Side-chain changes in a minibinder against a putative tRNA methyltransferase

The target was a putative tRNA (cytidine(34)-2'-O)-methyltransferase from Mycoplasmatota.

Target sequence: MLNIVLYEPLIPQNTGNIIRTCVGIDAKLHLIKPLGFSLDDKYLKRSGLDYFKKVSLTVYENFSLFEKVNKGHYFYFSRYGQKSYHEIDFKAFKGAVYLIFGKETTGVERTLLATNLAHVYRIPHNDKIRSLNLSNSVAIVSYEYLRQLDFNNLSKVEPDTLKGKDYLSNFKK

Starting binder: GITWSVEKRDGWYVLYKNEESPDMSIELVYGFPEEDVKDLVKKAKGDKAKLAKELRKYLKSLQ

None of these binders was made or assayed; all structures and binding effects were predicted.

R9Q/E27K/V29L was predicted to impair binding relative to the starting binder, which served as the template, the best design so far. Binder R9 had hydrogen-bonded to the backbone of target V69, whereas Q9 lay against target K68. K27 kept the backbone pairing with target L57 and V59 but lost the hydrogen bond to target T58, and L29 exchanged target L65 for T58 and V69. Either lost hydrogen bond could have contributed, as could the altered packing.

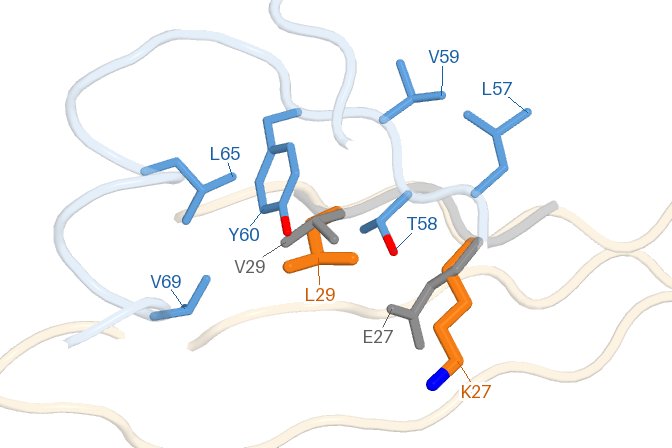
V29L and E27K near target T58, Y60, L65 and V69, with old side chains in gray, new ones in orange and target residues in blue. Each close-up shows one of several predicted models, with close polar atoms joined by dashes; the discussion ignores those that don't recur across predictions.

M24A/Y30R came out far behind in the prediction. In the template, M24 rested on target F52 and Y30 on target E61, but the variant could not be placed reliably. Removing a long nonpolar side chain and an aromatic ring together may have cost too much packing.

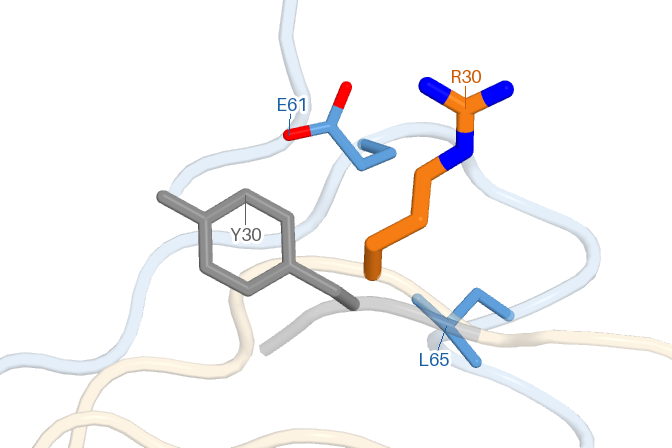
Y30R beside target E61 and L65, with the variant superimposed on the template's pose.

E27N/G31I was predicted to impair binding severely. Binder E27 had hydrogen-bonded to target T58, and G31 had grazed target L65. With no dependable model of the new complex, poor reach by asparagine and crowding by isoleucine remained only possibilities.

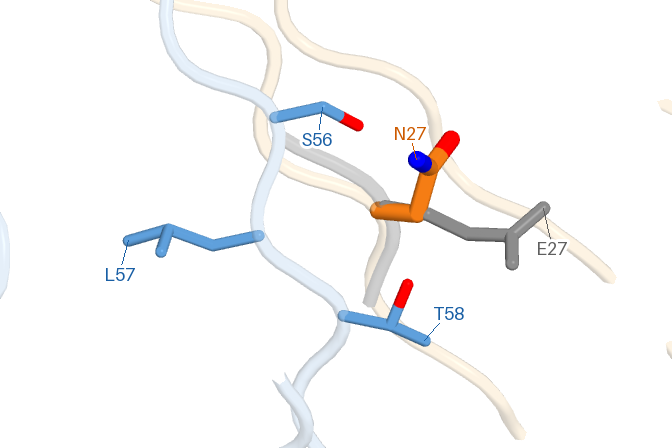
E27N beside target S56, L57 and T58.

R9K/W12Y/E19N fell far behind in the prediction. Binder R9 and W12 had met the target helix at V69 and K68, respectively, while E19 had no lasting partner. Although the mutations at 9 and 12 preserved charge and aromatic character, no convincing arrangement emerged, leaving the cause unresolved.

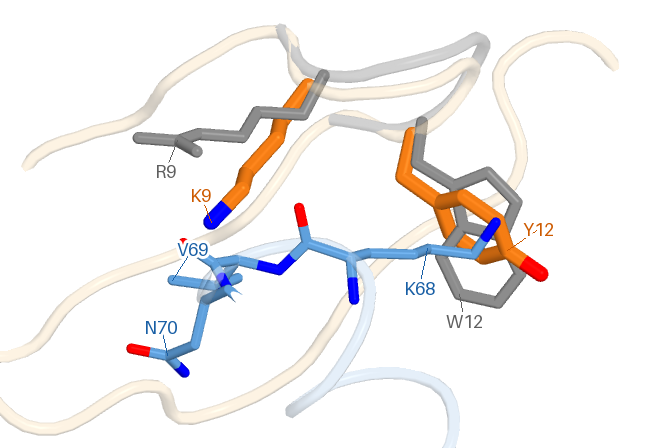
W12Y and R9K near target K68, V69 and N70, overlaid on the template's pose.

R9W/I26M was also predicted to impair binding greatly. It replaced the arginine that bonded to target V69 and the isoleucine seated on target L39 and L57. The variant's placement was uncertain, but the branched isoleucine may have suited its strand and this hydrophobic patch better than flexible methionine.

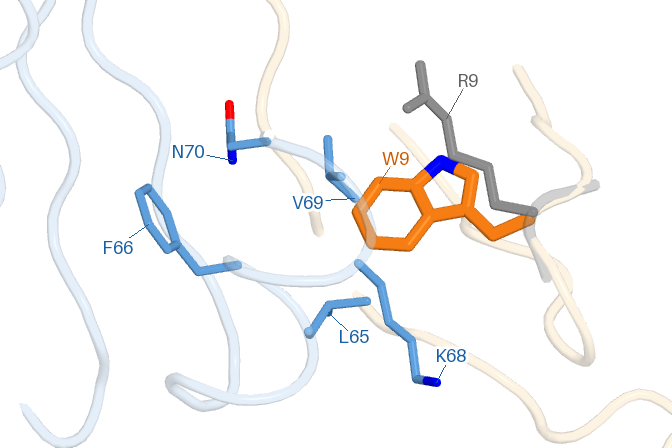
R9W near target L65, K68 and V69, with the variant set onto the template's pose.

M24L/G31N came out behind in the prediction. The binder adopted a different pose, in which L24 had no stable contact to replace that of methionine with target F52. N31 hydrogen-bonded to the backbone of target G36, which apparently did not compensate for leaving the original arrangement.

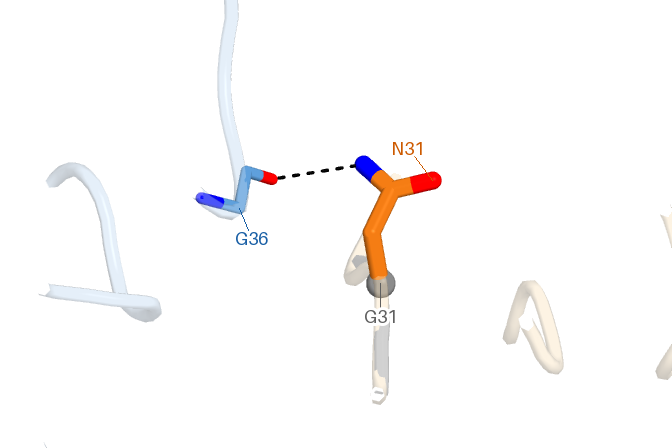
G31N and target G36, with the old binder superimposed on the new pose.

S25V/E27Q was predicted to improve binding and became the template. Where binder S25 had only skimmed the target, V25 packed against target K54 and formed backbone hydrogen bonds with V55 and L57. Q27 retained its backbone pairing, though not the hydrogen bond to target T58. Nearby, binder E20 gained a salt bridge and S21 a backbone hydrogen bond to target K54, D23 paired with target V55, and M24 left target F52. Valine favors β-strands and may have helped extend the pairing, but its effect was not isolated.

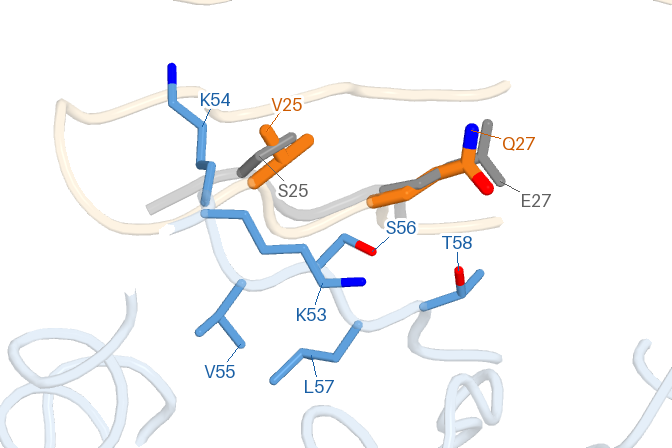
E27Q and S25V along target residues K53 to T58.

W12E/G31W landed far behind this template in the prediction and gave no trustworthy complex. Glutamate replaced the ring lying on target K68, while tryptophan put the largest side chain where glycine had sat close to target L65. Crowding at binder position 31 was one plausible cause.

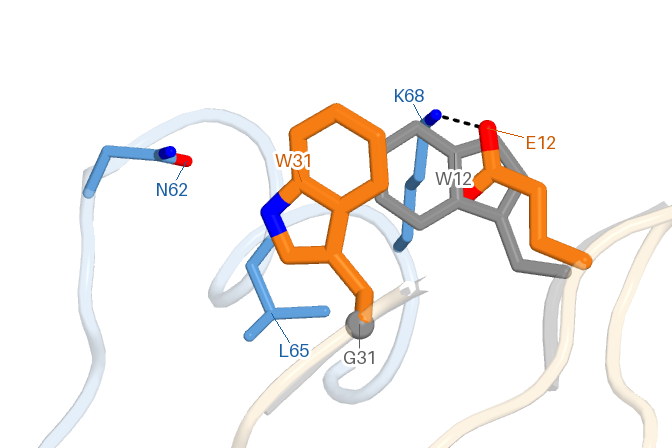
G31W and W12E near target N62, L65 and K68.

V25S/Q27K/P33K came out ahead in the prediction and was carried forward. S25 gave up the packing on target K54 but, unlike the starting serine, held the backbone bonds to target V55 and L57. K27 made the same contacts as glutamine, and binder position 33 had no persistent contact before or after. The contacts did not explain the gain.

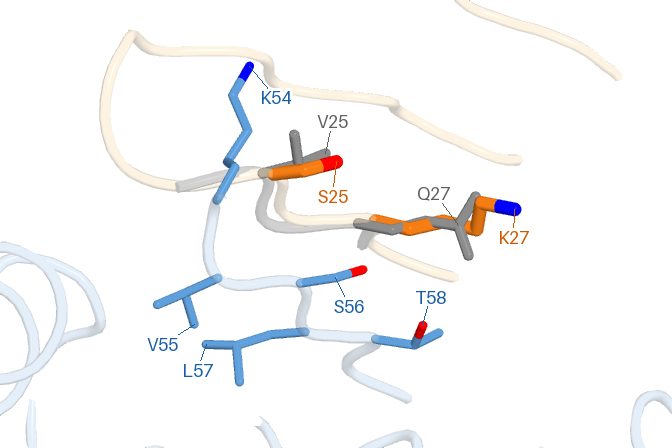
V25S and Q27K along target residues K54 to T58.

K27I/Y30Q was predicted to impair binding. I27 preserved the contacts of lysine, and Q30 even added a hydrogen bond to target E61. However, binder E20, S21 and D23 lost their bonds to target K54 and V55 as M24 returned to target F52. That loss probably outweighed the new bond.

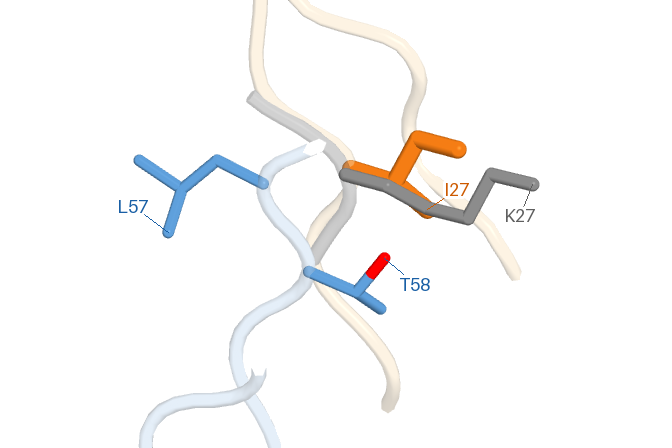
K27I beside target L57 and T58.

D23I/I26W came out far behind in the prediction. W26 reached target L57 as well as L39, but I23 only brushed target K53. Binder positions 23, 24 and 25 all lost their hold on target V55, and S21 its bond to target K54. Either the bulky ring or the altered loop may have pried this end of the strand away.

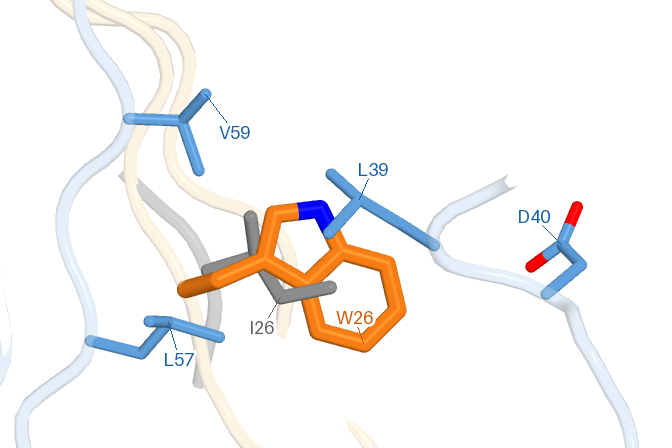
I26W among target L39, D40, L57 and V59.

K27Q/D36N was predicted to improve binding and supplied the next template. Like lysine, Q27 paired with target L57 and V59 and leaned on T58, while position 36, in a binder helix, had no regular target contact in either form. Both mutations removed a charge, but the contacts offered no reason for the improvement.

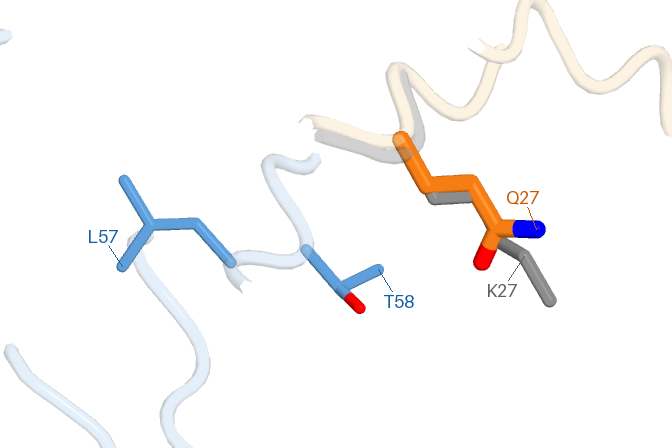
K27Q beside target L57 and T58.

With E19D/Q27K/L28T, the design fell behind in the prediction. Contacts at binder positions 19 and 27 were unchanged, but the smaller, more polar T28 scarcely reached target V59, which leucine had covered. The bonds from binder E20, S21 and D23 to target K54 and V55 again disappeared as M24 moved onto target F52. Both losses may have mattered.

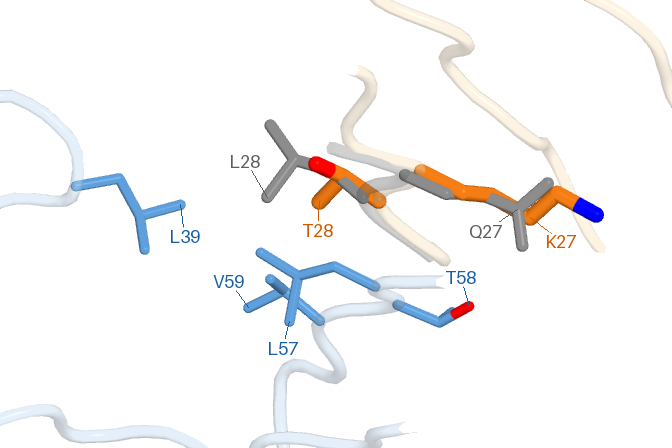
Q27K and L28T near target L39, L57, T58 and V59.

R9S/V29I was predicted to impair binding. Binder R9 by now touched the target helix only lightly, and S9 made a backbone hydrogen bond with target K68. I29 kept valine's contacts and added target T58, yet binder V14 lost target V69. Together with the earlier leucine variant, this suggested that extra bulk at 29 was unhelpful.

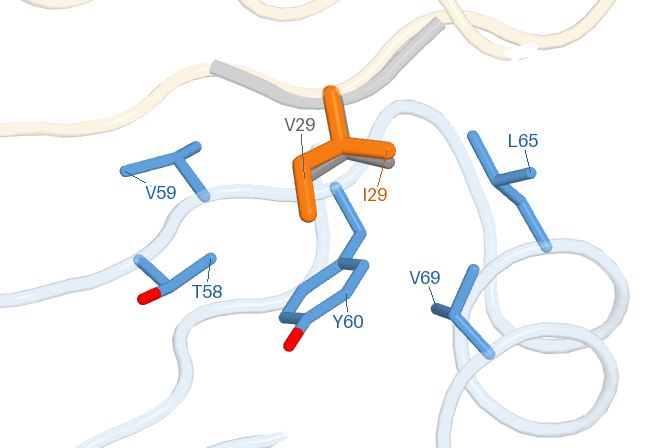
V29I among target T58, V59, Y60, L65 and V69.

S25L/Y30V trailed far behind in the prediction. L25 maintained the backbone pairing but lost serine's contact with target S56. V30 hardly reached target E61, against which tyrosine had packed, so the missing ring may again have been costly.

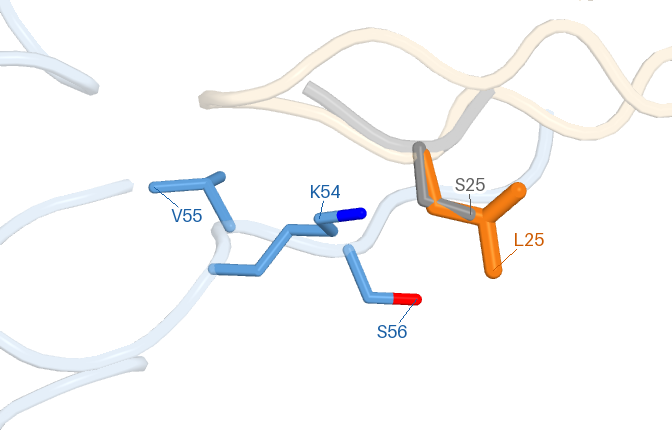
S25L beside target K54, V55 and S56.

W12T/S25V came out ahead in the prediction and took over as the template. T12 still contacted target K68, showing that this contact needed no aromatic ring. V25 kept the backbone bonds and packed on target K54 instead of S56, and binder D23 gained contact with target L49. Both new residues were β-branched and may have steadied their strands.

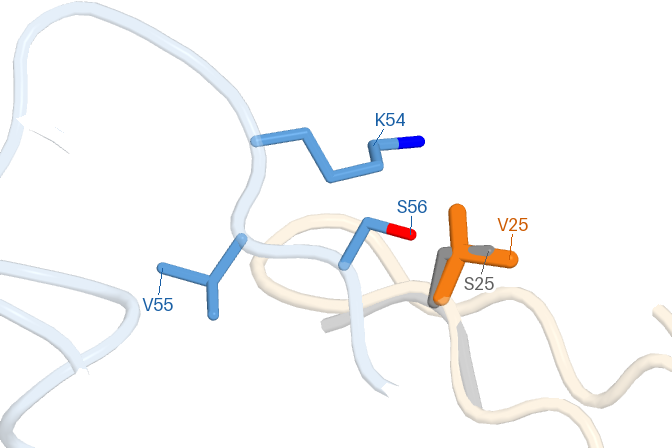
S25V beside target K54, V55 and S56.

D10Q/P22E came out about level in the prediction, so the template was retained. Q10 lost the salt bridge to target K71, and E22, like proline, only grazed target K54. Binder E20 gained packing on that lysine, while V14 lost target L65 and D23 lost target L49. The salt bridge to K71 seemed dispensable in this combination.

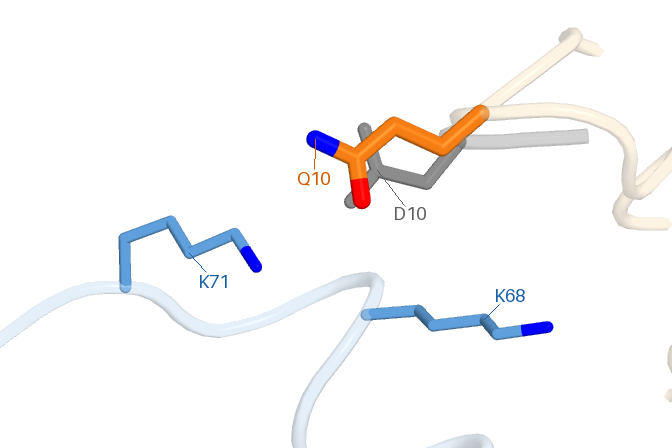
D10Q near target K68 and K71.

V14L/D23P was predicted to impair binding sharply. L14 kept target V69 but lost L65, and P23 kept its backbone bond to target V55 but lost L49. Although binder R9 regained its bond to target V69, S21 lost its bond to target K54 and L28 came off target V59. A longer side chain or a stiffer loop may have shifted the sheet.

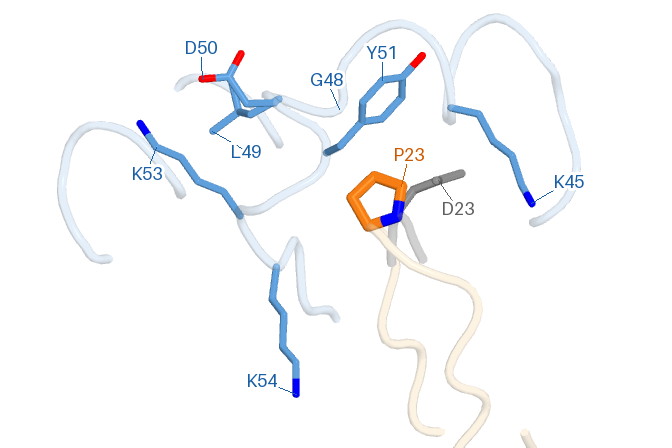
D23P near target K45, G48, L49 and K54.

The best design overall carried W12T/S25V/E27Q/P33K/D36N relative to the start. It came out far ahead of the starting binder in the prediction, with a confidently modelled interface.

Final binder: GITWSVEKRDGTYVLYKNEESPDMVIQLVYGFKEENVKDLVKKAKGDKAKLAKELRKYLKSLQ

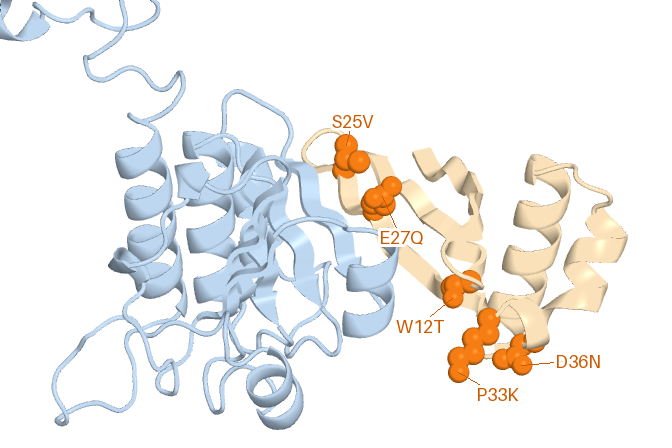
The final complex, with the target in pale blue, the binder in pale orange and side chains that differ from the start as orange spheres.

Above all, the predictions favored a binder strand and adjoining loop that paired with the backbone of target V55, L57 and V59 through positions 23, 25, 27 and 29, with binder E20 and S21 holding target K54. Valine or serine suited position 25. Glutamine suited 27, beside target T58, whereas lysine there gave mixed results. Moderately sized hydrophobic side chains supplied the packing: I26 on target L39 and L57, L28 on target V59, V29 on target Y60 and L65, and V14 on target L65 and V69. The favored designs also kept D23, M24 and the Y30 ring against target E61, while threonine sufficed at 12.

Because mutations always came in groups, the warnings were tentative. The predictions favored leaving glycine at binder position 31 and arginine at 9, and avoiding extra bulk at 14, 26 and 29, leucine at 25, a small polar residue at 28, and isoleucine or proline at 23. They did not favor a new side-chain contact when it came at the expense of backbone pairing with target V55.